The target is a fibronectin type III domain-containing protein from Bacillota, possibly a single domain of it.

Target sequence: MTTGTLVVTFLNSHFDQKGYVGKYHFILYRVCDPANIIHTFRGQLASGERKSYTVSGLEPGNYYLVGLQLPDPKPGNIRTHPIMIYAGIETVYDVCYLKNSAADID

Starting nanobody, numbered sequentially along the chain: QVQLQESGGGLVQTGGSLRLSCKASGRTDNIELMAWSRQAPGKQREFVASIDLDDGDTYYSGSVKGRFTVSRDNAKETVYLQMNDLKPEDSAVYYCAAEDRRDTSGTILIHLYWGRGTQVTVSS

Structure prediction before any mutation:
């Protein structure tokens, strides 16, 4: 089976807030198989910091990257990012999370 | 760099049991999770069960919960899937998977390894 690669980068885009450290928590799963969480991305970033993850060995197909963007825990602050993975291809995806904690569920 | 070998598949009657094994070999010291998936003809591969190798926590799909048990042997880096009360809809190729994680200064490297699969056929 030829697999694909995802390079995902999380950026704390709260450049105007001194001393802000944002926590992130994202899950990646294959569309139509939400019980199968492929990976959970967790960490914290100071303003303007970024963290990259290279996920290889992915079965080709459609994925969702779903996140809670939390400096403070608020249910329903979920962003869904559809990602297509192709065999033998590296897909690059940037996630700029915001400090706005209003729940905008698409 | 990691090889996964499934074994233990076969033909069994409805209500029967099988135990699958997946042996990981090679550079296995950074494997954090092992899992079972399955694929029936004409269907998308679906999650069955997983085990976190650090804390032993297990997770199951709703279709197998209560009938299947995932476990591991610490000394040999082998993961098992005990399948009880088998039904015709459990017939599939069962795949083992493993997740390797390596933290670097530039990026975190995550690699998913897949086995070649073992056939399970449940007859009426």
């Amino acid at each position: 089976m030829t697999t694909g690669t995802l390079v995902v980068t999380f950026l704390n885009s709260h450049f105007d807030q001194k001393g802000y450290v944002g926590k992130y928590h994202f899950i990646l799963y294959r569309v139509c198989d939400p019980a199968n969480i492929i990976h959970t991305f967790r960490g914290q970033l100071a303003s303007g910091e970024r963290k990259s993850y290279t996920v290889s060995g992915l079965e080709p197909g459609n994925y969702y990257l779903v996140g809670l963007q939390l400096p403070d825990p608020k249910p329903g602050n979920i962003r869904t990012h559809p990602i297509m993975i192709y065999a033998g291809i590296e897909t690059v995806y940037d996630v700029c999370y915001l400090k706005n904690s209003a729940a905008d569920i698409d | 760099q990691v090889q996964l070998q499934e074994s233990g598949g076969g033909l069994v009657q409805t209500g029967g049991s099988l135990r699958l094994s997946c042996k990981a070999s090679g550079r296995t010291d950074n494997i954090e999770l092992m899992a079972w998936s399955r694929q029936a003809p004409g269907k998308q591969r679906e999650f069955v069960a997983s085990i976190d190798l650090d804390d032993g926590d297990t997770y199951y799909s709703g279709s197998v919960k209560g009938r299947f048990t995932v476990s591991r042997d610490n000394a040999k880096e082998t993961v098992y899937l005990q399948m009880n009360d088998l039904k015709p809809e459990d017939s599939a190729v069962y795949y083992c998977a493993a997740e390797d994680r390596r933290d670097t200064s530039g990026t975190i490297l995550i690699h998913l390894y897949w086995g070649r699969g073992t056939q399970v056929t449940v007859s009426s």

All structures and binding outcomes here are computed predictions, not assay results.

The binder's Ile110, in CDR3, rests against the target's His39 and Val55 while its backbone hydrogen-bonds to Thr54 and Ser56. How is predicted binding affected by I110T? Very negatively. The variant has no reliable modelled placement on the target. Threonine keeps isoleucine's branched shape but is smaller and more polar, so this spot probably needs hydrophobic bulk. The starting design remains the baseline.

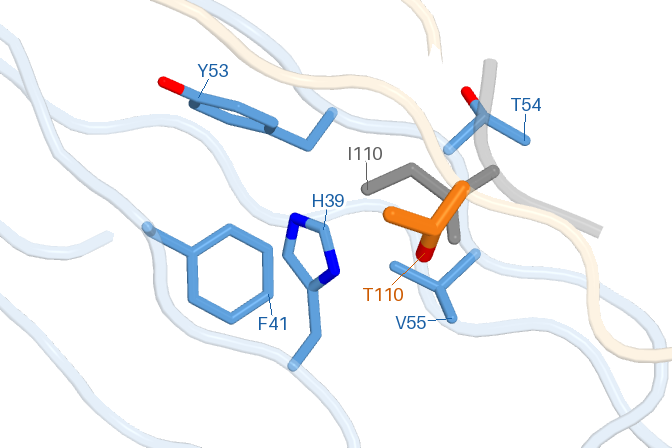
I110T overlaid on the earlier pose near the target's His39 and Val55, with the old side chain gray, the new one orange and target residues blue. Here and below, any dashes link polar atoms that lie close in one sampled model; a bond that most other predictions lack is treated as absent in the text.

Further along CDR3, Leu112 pairs its backbone with the target's Ser56 and lies against Gly57 and Leu58. With L112V, is the binder predicted to become less sticky? Yes, much less, and how it would dock is uncertain. Valine is also hydrophobic but one carbon shorter, and it may not reach far enough to cover this surface.

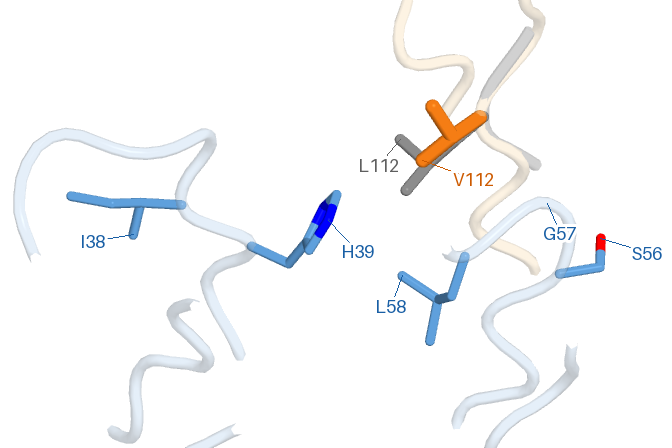
L112V beside the target's Ser56, Gly57 and Leu58.

The next variant combines L109T and L112G, replacing the CDR3 leucines that touch the target's Thr54 and its Gly57 and Leu58, respectively. Would this variant be expected to bind less well than the baseline? Yes, its predicted binding is far weaker, with no trustworthy pose. Glycine removes the side chain at 112 and loosens the backbone, which would fit the valine result, but the effect of Thr109 cannot be separated out.

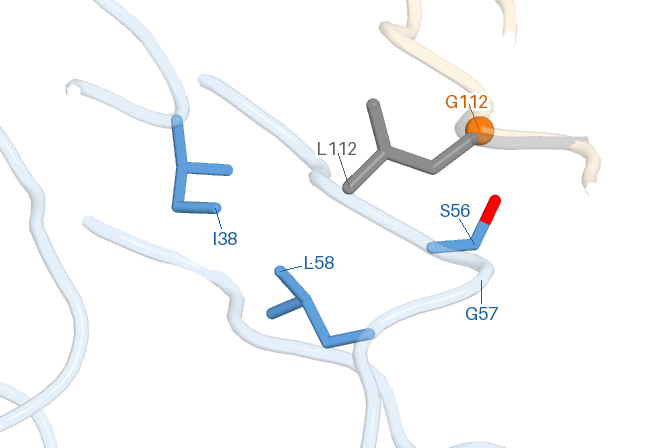
L112G overlaid on the earlier pose, with the target's Ile38, Ser56, Gly57 and Leu58.

In CDR3, Thr107 hydrogen-bonds along the target's backbone from Ser52 to Thr54, and Leu109 leans on Thr54. Is predicted binding gained or reduced with T107K and L109D together? Greatly reduced, and the complex cannot be modelled with confidence. Lysine lacks threonine's short-range hydroxyl, and aspartate puts a charge where a nonpolar contact was. Either could be responsible.

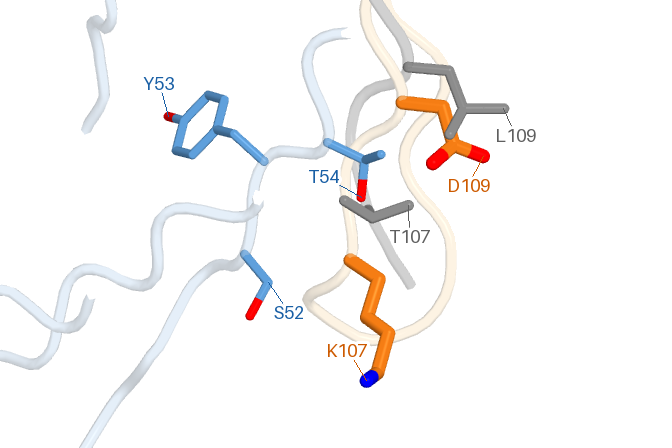
T107K and L109D alongside the target's Ser52, Tyr53 and Thr54.

The binder's His111, also in CDR3, both touches and hydrogen-bonds to the target's Ser56. What does H111F do to predicted affinity? It lowers it sharply, leaving no dependable binding arrangement. Phenylalanine keeps a flat ring but has no nitrogens for hydrogen bonding, which suggests that histidine's polarity matters here. The baseline is still the starting design.

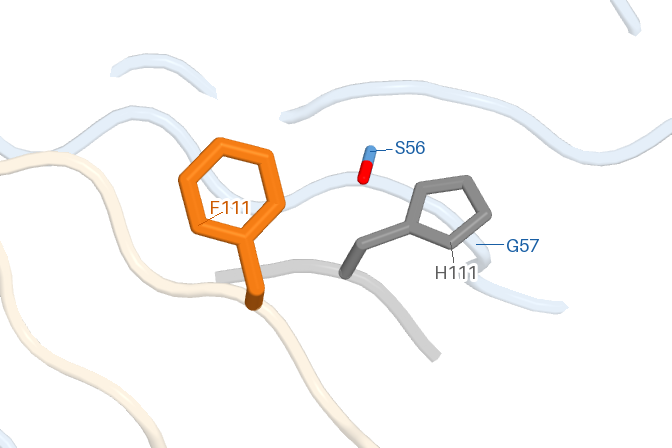
H111F next to the target's Ser56 and Gly57.

Now take D100E with I108T, both in CDR3. Asp100 has no lasting contact with the target, whereas Ile108 lies against the target's Lys51 and Tyr53 and pairs its backbone with Ser52 and Thr54. True or false: this variant and the baseline are predicted to bind about equally? False; the variant is predicted to bind better.

Thr108 keeps the backbone pairing and the Tyr53 contact, and adds a hydrogen bond to Lys51. Glu100 still makes no steady contact, while the binder's framework Arg45 gains a salt bridge to the target's Glu59. A hydroxyl plausibly suits the neighboring lysine better than a purely nonpolar group does, though neither substitution is tested alone. Both carry forward into the new baseline.

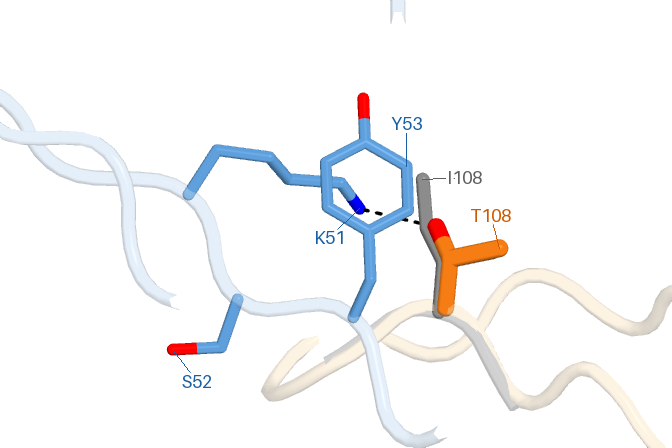
I108T with the target's Lys51, Ser52 and Tyr53.

Back at the binder's position 112, leucine covers the target's Gly57 and Leu58. How is modelled binding affected by L112I? Positively. Ile112 keeps the backbone bond to Ser56 and the Gly57 contact but no longer lies against Leu58, so the contacts alone do not explain the gain. Isoleucine may combine a branched shape that favors an extended strand with the bulk that valine and glycine lack. L112I joins the baseline.

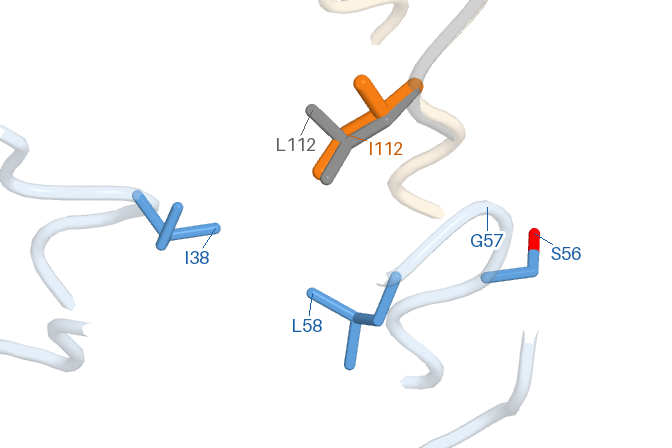
L112I among the target's Ile38, Ser56, Gly57 and Leu58.

Near the start of CDR3, Glu99 hydrogen-bonds to the target's His39. With the charge reversal E99R, is the binder expected to become less sticky? No, it is expected to become stickier. Arg99 trades the His39 bond for hydrogen bonds to the backbone of the target's Ile37 and Ile38, and the binder's Gly106 gains a backbone bond with Ser52. Arginine's long side chain ends in hydrogen-bond donors, which likely lets it reach backbone carbonyls that glutamate cannot use. E99R is carried forward.

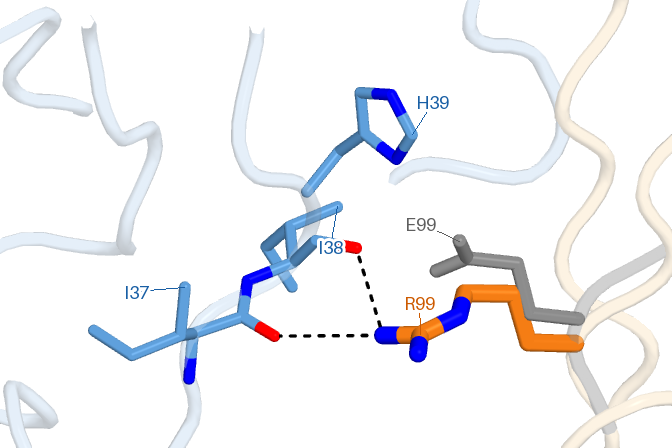
E99R near the target's Ile37, Ile38 and His39.

Another variant pairs D103E with G106N in CDR3. Asp103 has no persistent target contact, and Gly106 makes that backbone bond with the target's Ser52. Would this variant be expected to bind less well than the baseline? No, comparable binding is predicted. Asn106 keeps the bond, and the longer Glu103 forms a salt bridge with the target's Lys51. That charge pair may add little because water competes for both partners. Neither substitution is kept.

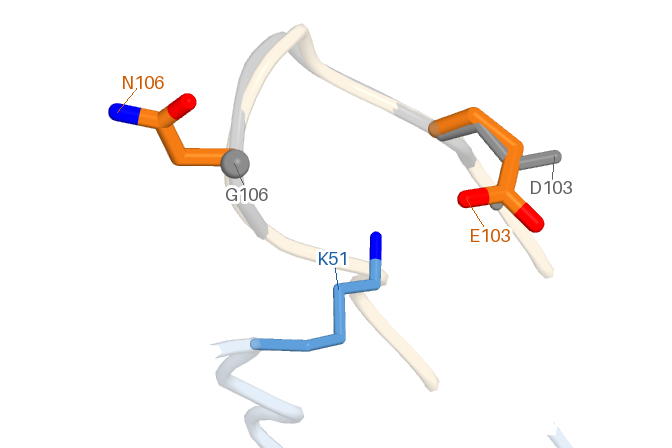
G106N and D103E, shown with the target's Lys51.

In CDR2, the binder's Tyr59 rests on the target's Ala35, while in CDR3 Thr108 hydrogen-bonds to Lys51 and touches Tyr53. Is computed binding gained or reduced with Y59L plus T108S? Reduced, and by a lot; no convincing pose emerges. Serine retains the hydroxyl but lacks threonine's methyl group and preference for strands, and leucine gives up the broad aromatic ring. The loss could come from either site or both.

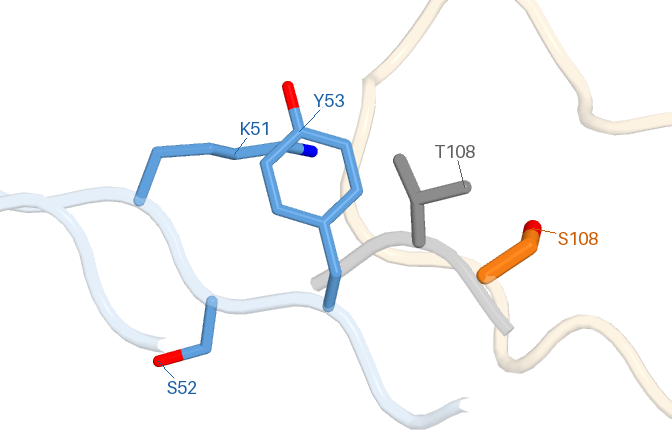
T108S overlaid on the earlier pose, beside the target's Lys51, Ser52 and Tyr53.

The binder's Gly106 holds the target's Ser52 through backbone atoms. What does G106N alone do to predicted affinity? It leaves it essentially unchanged. Asn106 makes the same bond, and its side chain appears to find neither a partner nor an obstacle. The baseline keeps glycine.

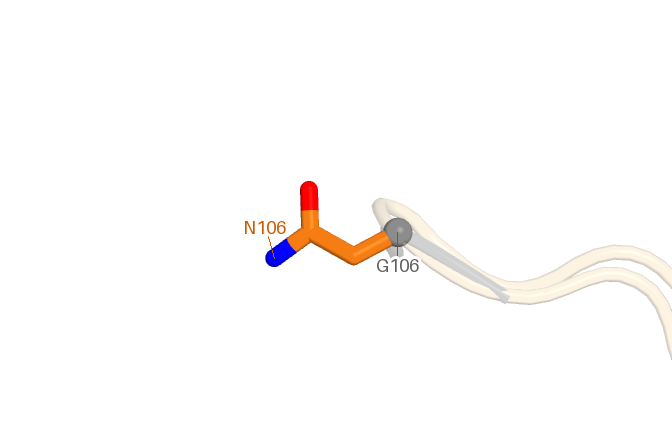
G106N, with no target residue close enough to be drawn.

D103E can also be taken alone, replacing a CDR3 aspartate that has no regular partner on the target. True or false: the variant and the baseline are expected to bind about equally? True. The salt bridge to the target's Lys51 forms again, while the binder's framework Gln44 loses a hydrogen bond to the backbone of the target's Val31. A new salt bridge does not guarantee a better design, and Asp103 stays.

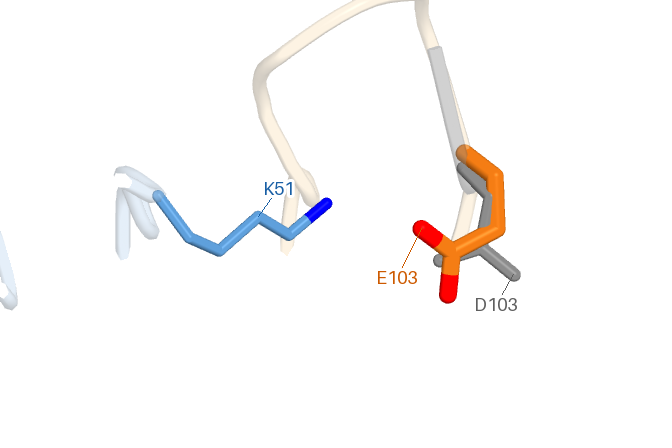
D103E and the target's Lys51.

Over in CDR1, Glu32 has no sustained contact with the target. How is predicted binding affected by E32D? It isn't, really. Asp32 keeps the charge and likewise stays out of the interface. The binder's Arg99 loses its bond to the target's Ile37, apparently at little cost, and the baseline is unchanged.

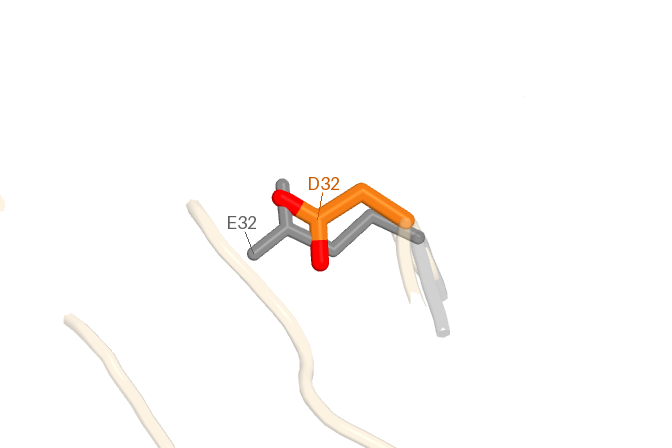
E32D, with no target residue within drawing range.

Asp29 is another CDR1 residue without a steady target contact. With D29S, does the modelled binder become less sticky? No, it is predicted to be about equally sticky. Ser29 gains no contact either, so the negative charge here seems to matter little. The substitution is not kept.

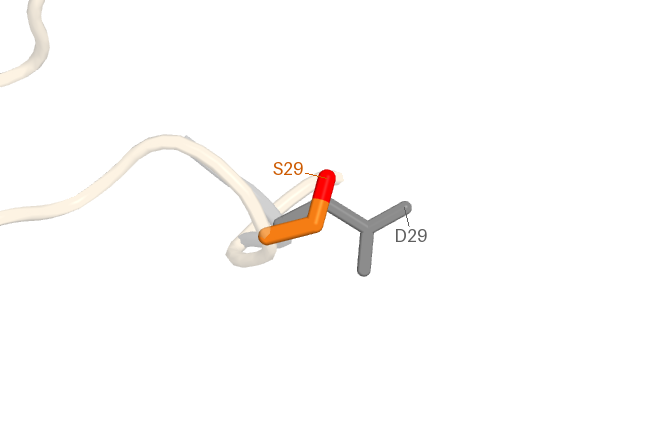
D29S, with no target residue near enough to show.

Now E32D and G106N come together, replacing the unengaged CDR1 glutamate and the CDR3 glycine bonded to the target's Ser52. Would one anticipate predicted binding to fall below the baseline's? No, similar binding is expected. Asp32 stays clear of the target, Asn106 only grazes the target's Lys51 and Ser52, and the binder's Arg99 again lets go of Ile37. The bonds lost therefore look dispensable, and the baseline stands.

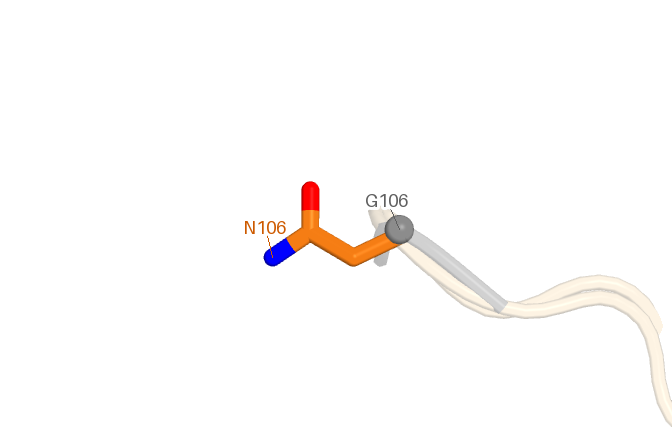
G106N in the paired variant, with no target residue close enough to appear.

In the current baseline, the binder's Leu109 only brushes the target's Thr54. Is predicted binding gained or reduced with L109F? Neither; it is about the same. Phe109 sits more fully against Thr54, and the binder's Thr104 gains a backbone hydrogen bond to the target's Lys51. The position seems to have room for a larger nonpolar group without rewarding it, so leucine stays.

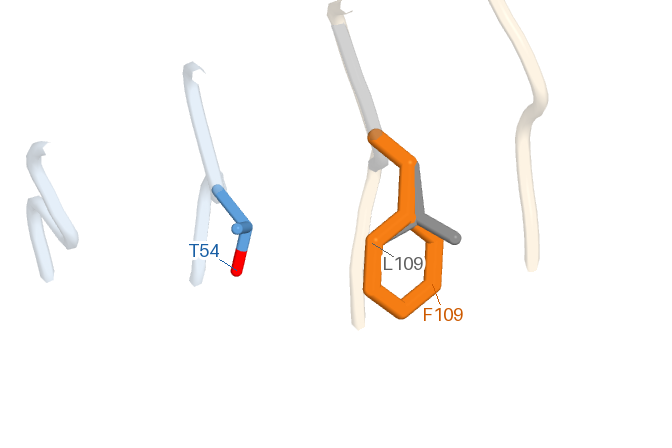
L109F beside the target's Thr54.

In this baseline, the binder's Thr107 lies against the target's Ser52, and Thr108 hydrogen-bonds to Lys51 and touches Tyr53. What do T107D and T108M together do to predicted affinity? They lower it. Asp107 hydrogen-bonds to the Ser52 backbone, and Met108 keeps the backbone pairing and Tyr53 contact but loses the Lys51 bond. The binder's Gly106 releases Ser52, while Ile110 newly touches Tyr53. Losing two short, branched side chains may unsettle this stretch, although their shares are unknown. Both threonines stay.

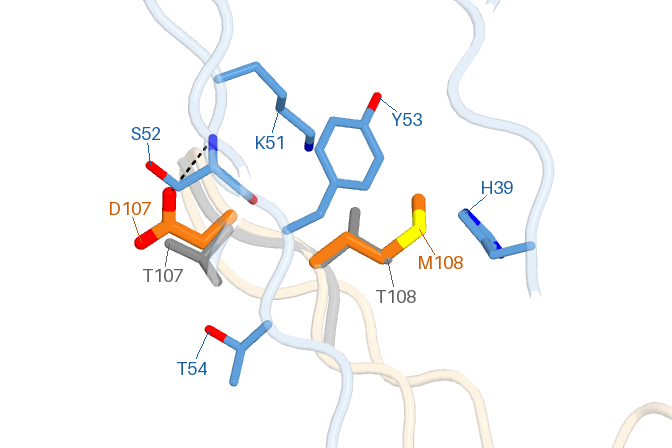
T108M and T107D with the target's His39 and Lys51 through Thr54.

Consider G106D with I110D. The binder's Gly106 bonds to the target's Ser52 backbone, and Ile110 nestles against His39 and Val55. True or false: this variant is predicted to bind about as well as the baseline? False; it is predicted to bind far worse, with no credible placement. Position 106 tolerates the similarly sized asparagine while position 110 does not tolerate threonine, so a charge against Val55 is the likelier cause. A contribution from Asp106 cannot be excluded.

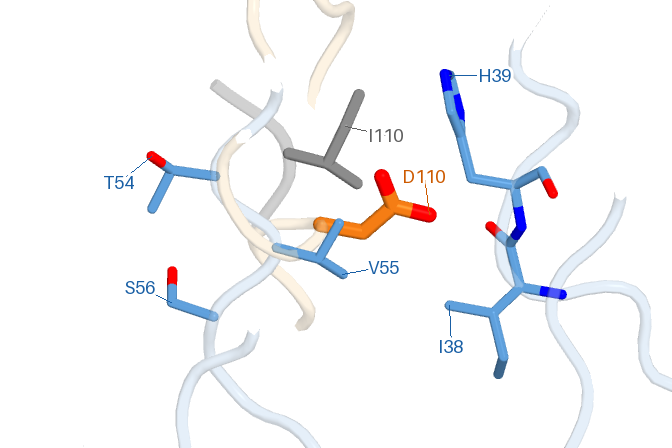
I110D overlaid on the earlier pose, near the target's His39, Thr54, Val55 and Ser56.

I110R puts a long, positive side chain in place of that same isoleucine against the target's His39 and Val55. How is predicted binding affected? Very negatively, and the pose is again unresolved. Threonine, aspartate and arginine differ in size and charge, but all are more polar than isoleucine, which points to a need for nonpolar contact here.

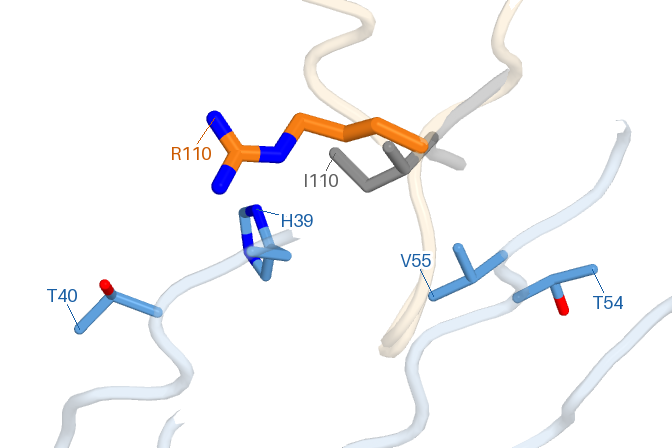
I110R overlaid on the earlier pose, near the target's His39, Thr40, Thr54 and Val55.

The best design overall carries E99R, D100E, I108T and L112I. It is predicted to bind far better than the starting nanobody, and its interface is modelled with confidence.

Final sequence: QVQLQESGGGLVQTGGSLRLSCKASGRTDNIELMAWSRQAPGKQREFVASIDLDDGDTYYSGSVKGRFTVSRDNAKETVYLQMNDLKPEDSAVYYCAARERRDTSGTTLIHIYWGRGTQVTVSS

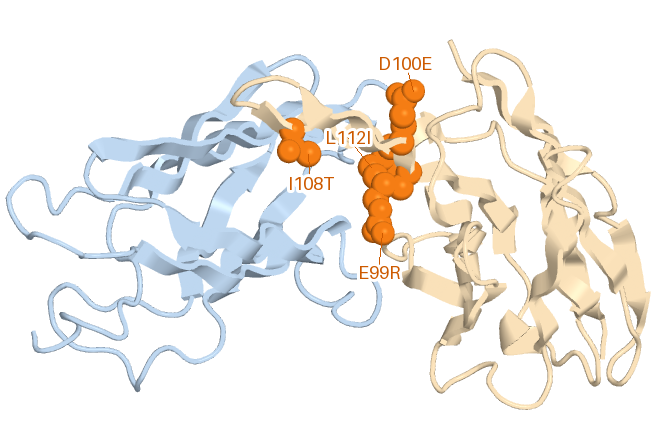
The whole final complex, with the target pale blue, the binder pale orange and side chains that differ from the start as orange spheres.

For this target, the predictions favor a CDR3 that lies along the strand from Ser52 to Ser56, paired backbone to backbone through binder positions 106, 108, 110 and 112. They favor hydrophobic isoleucine at 110 against the target's His39 and Val55, hydrogen-bonding histidine at 111 beside Ser56, and isoleucine at 112 over Gly57. Arginine is preferred to glutamate at 99, where it reaches the backbone of the target's Ile37 and Ile38. Threonines at 107 and 108, the latter bonding to the target's Lys51, also look worth keeping, though that evidence comes from paired substitutions.

Outside CDR3, the modelled interface includes the binder's Gln44 at the target's Arg30 and Val31, Arg45 at Glu59, Phe47 at Asp33, Ala35 and Asn36, and Trp114 at Gly57 and Glu59, none of them varied here. The binder's Tyr59 rests on Ala35 and is changed only in a pair.

The predictions disfavor polar or charged residues at binder position 110, phenylalanine at 111, and side chains smaller than leucine at 112. Less certainly, they argue against charges at 107 and polar residues at 109. The mild substitutions tried at 29, 32, 103 and 106, and a larger nonpolar residue at 109, are tolerated but bring no predicted gain.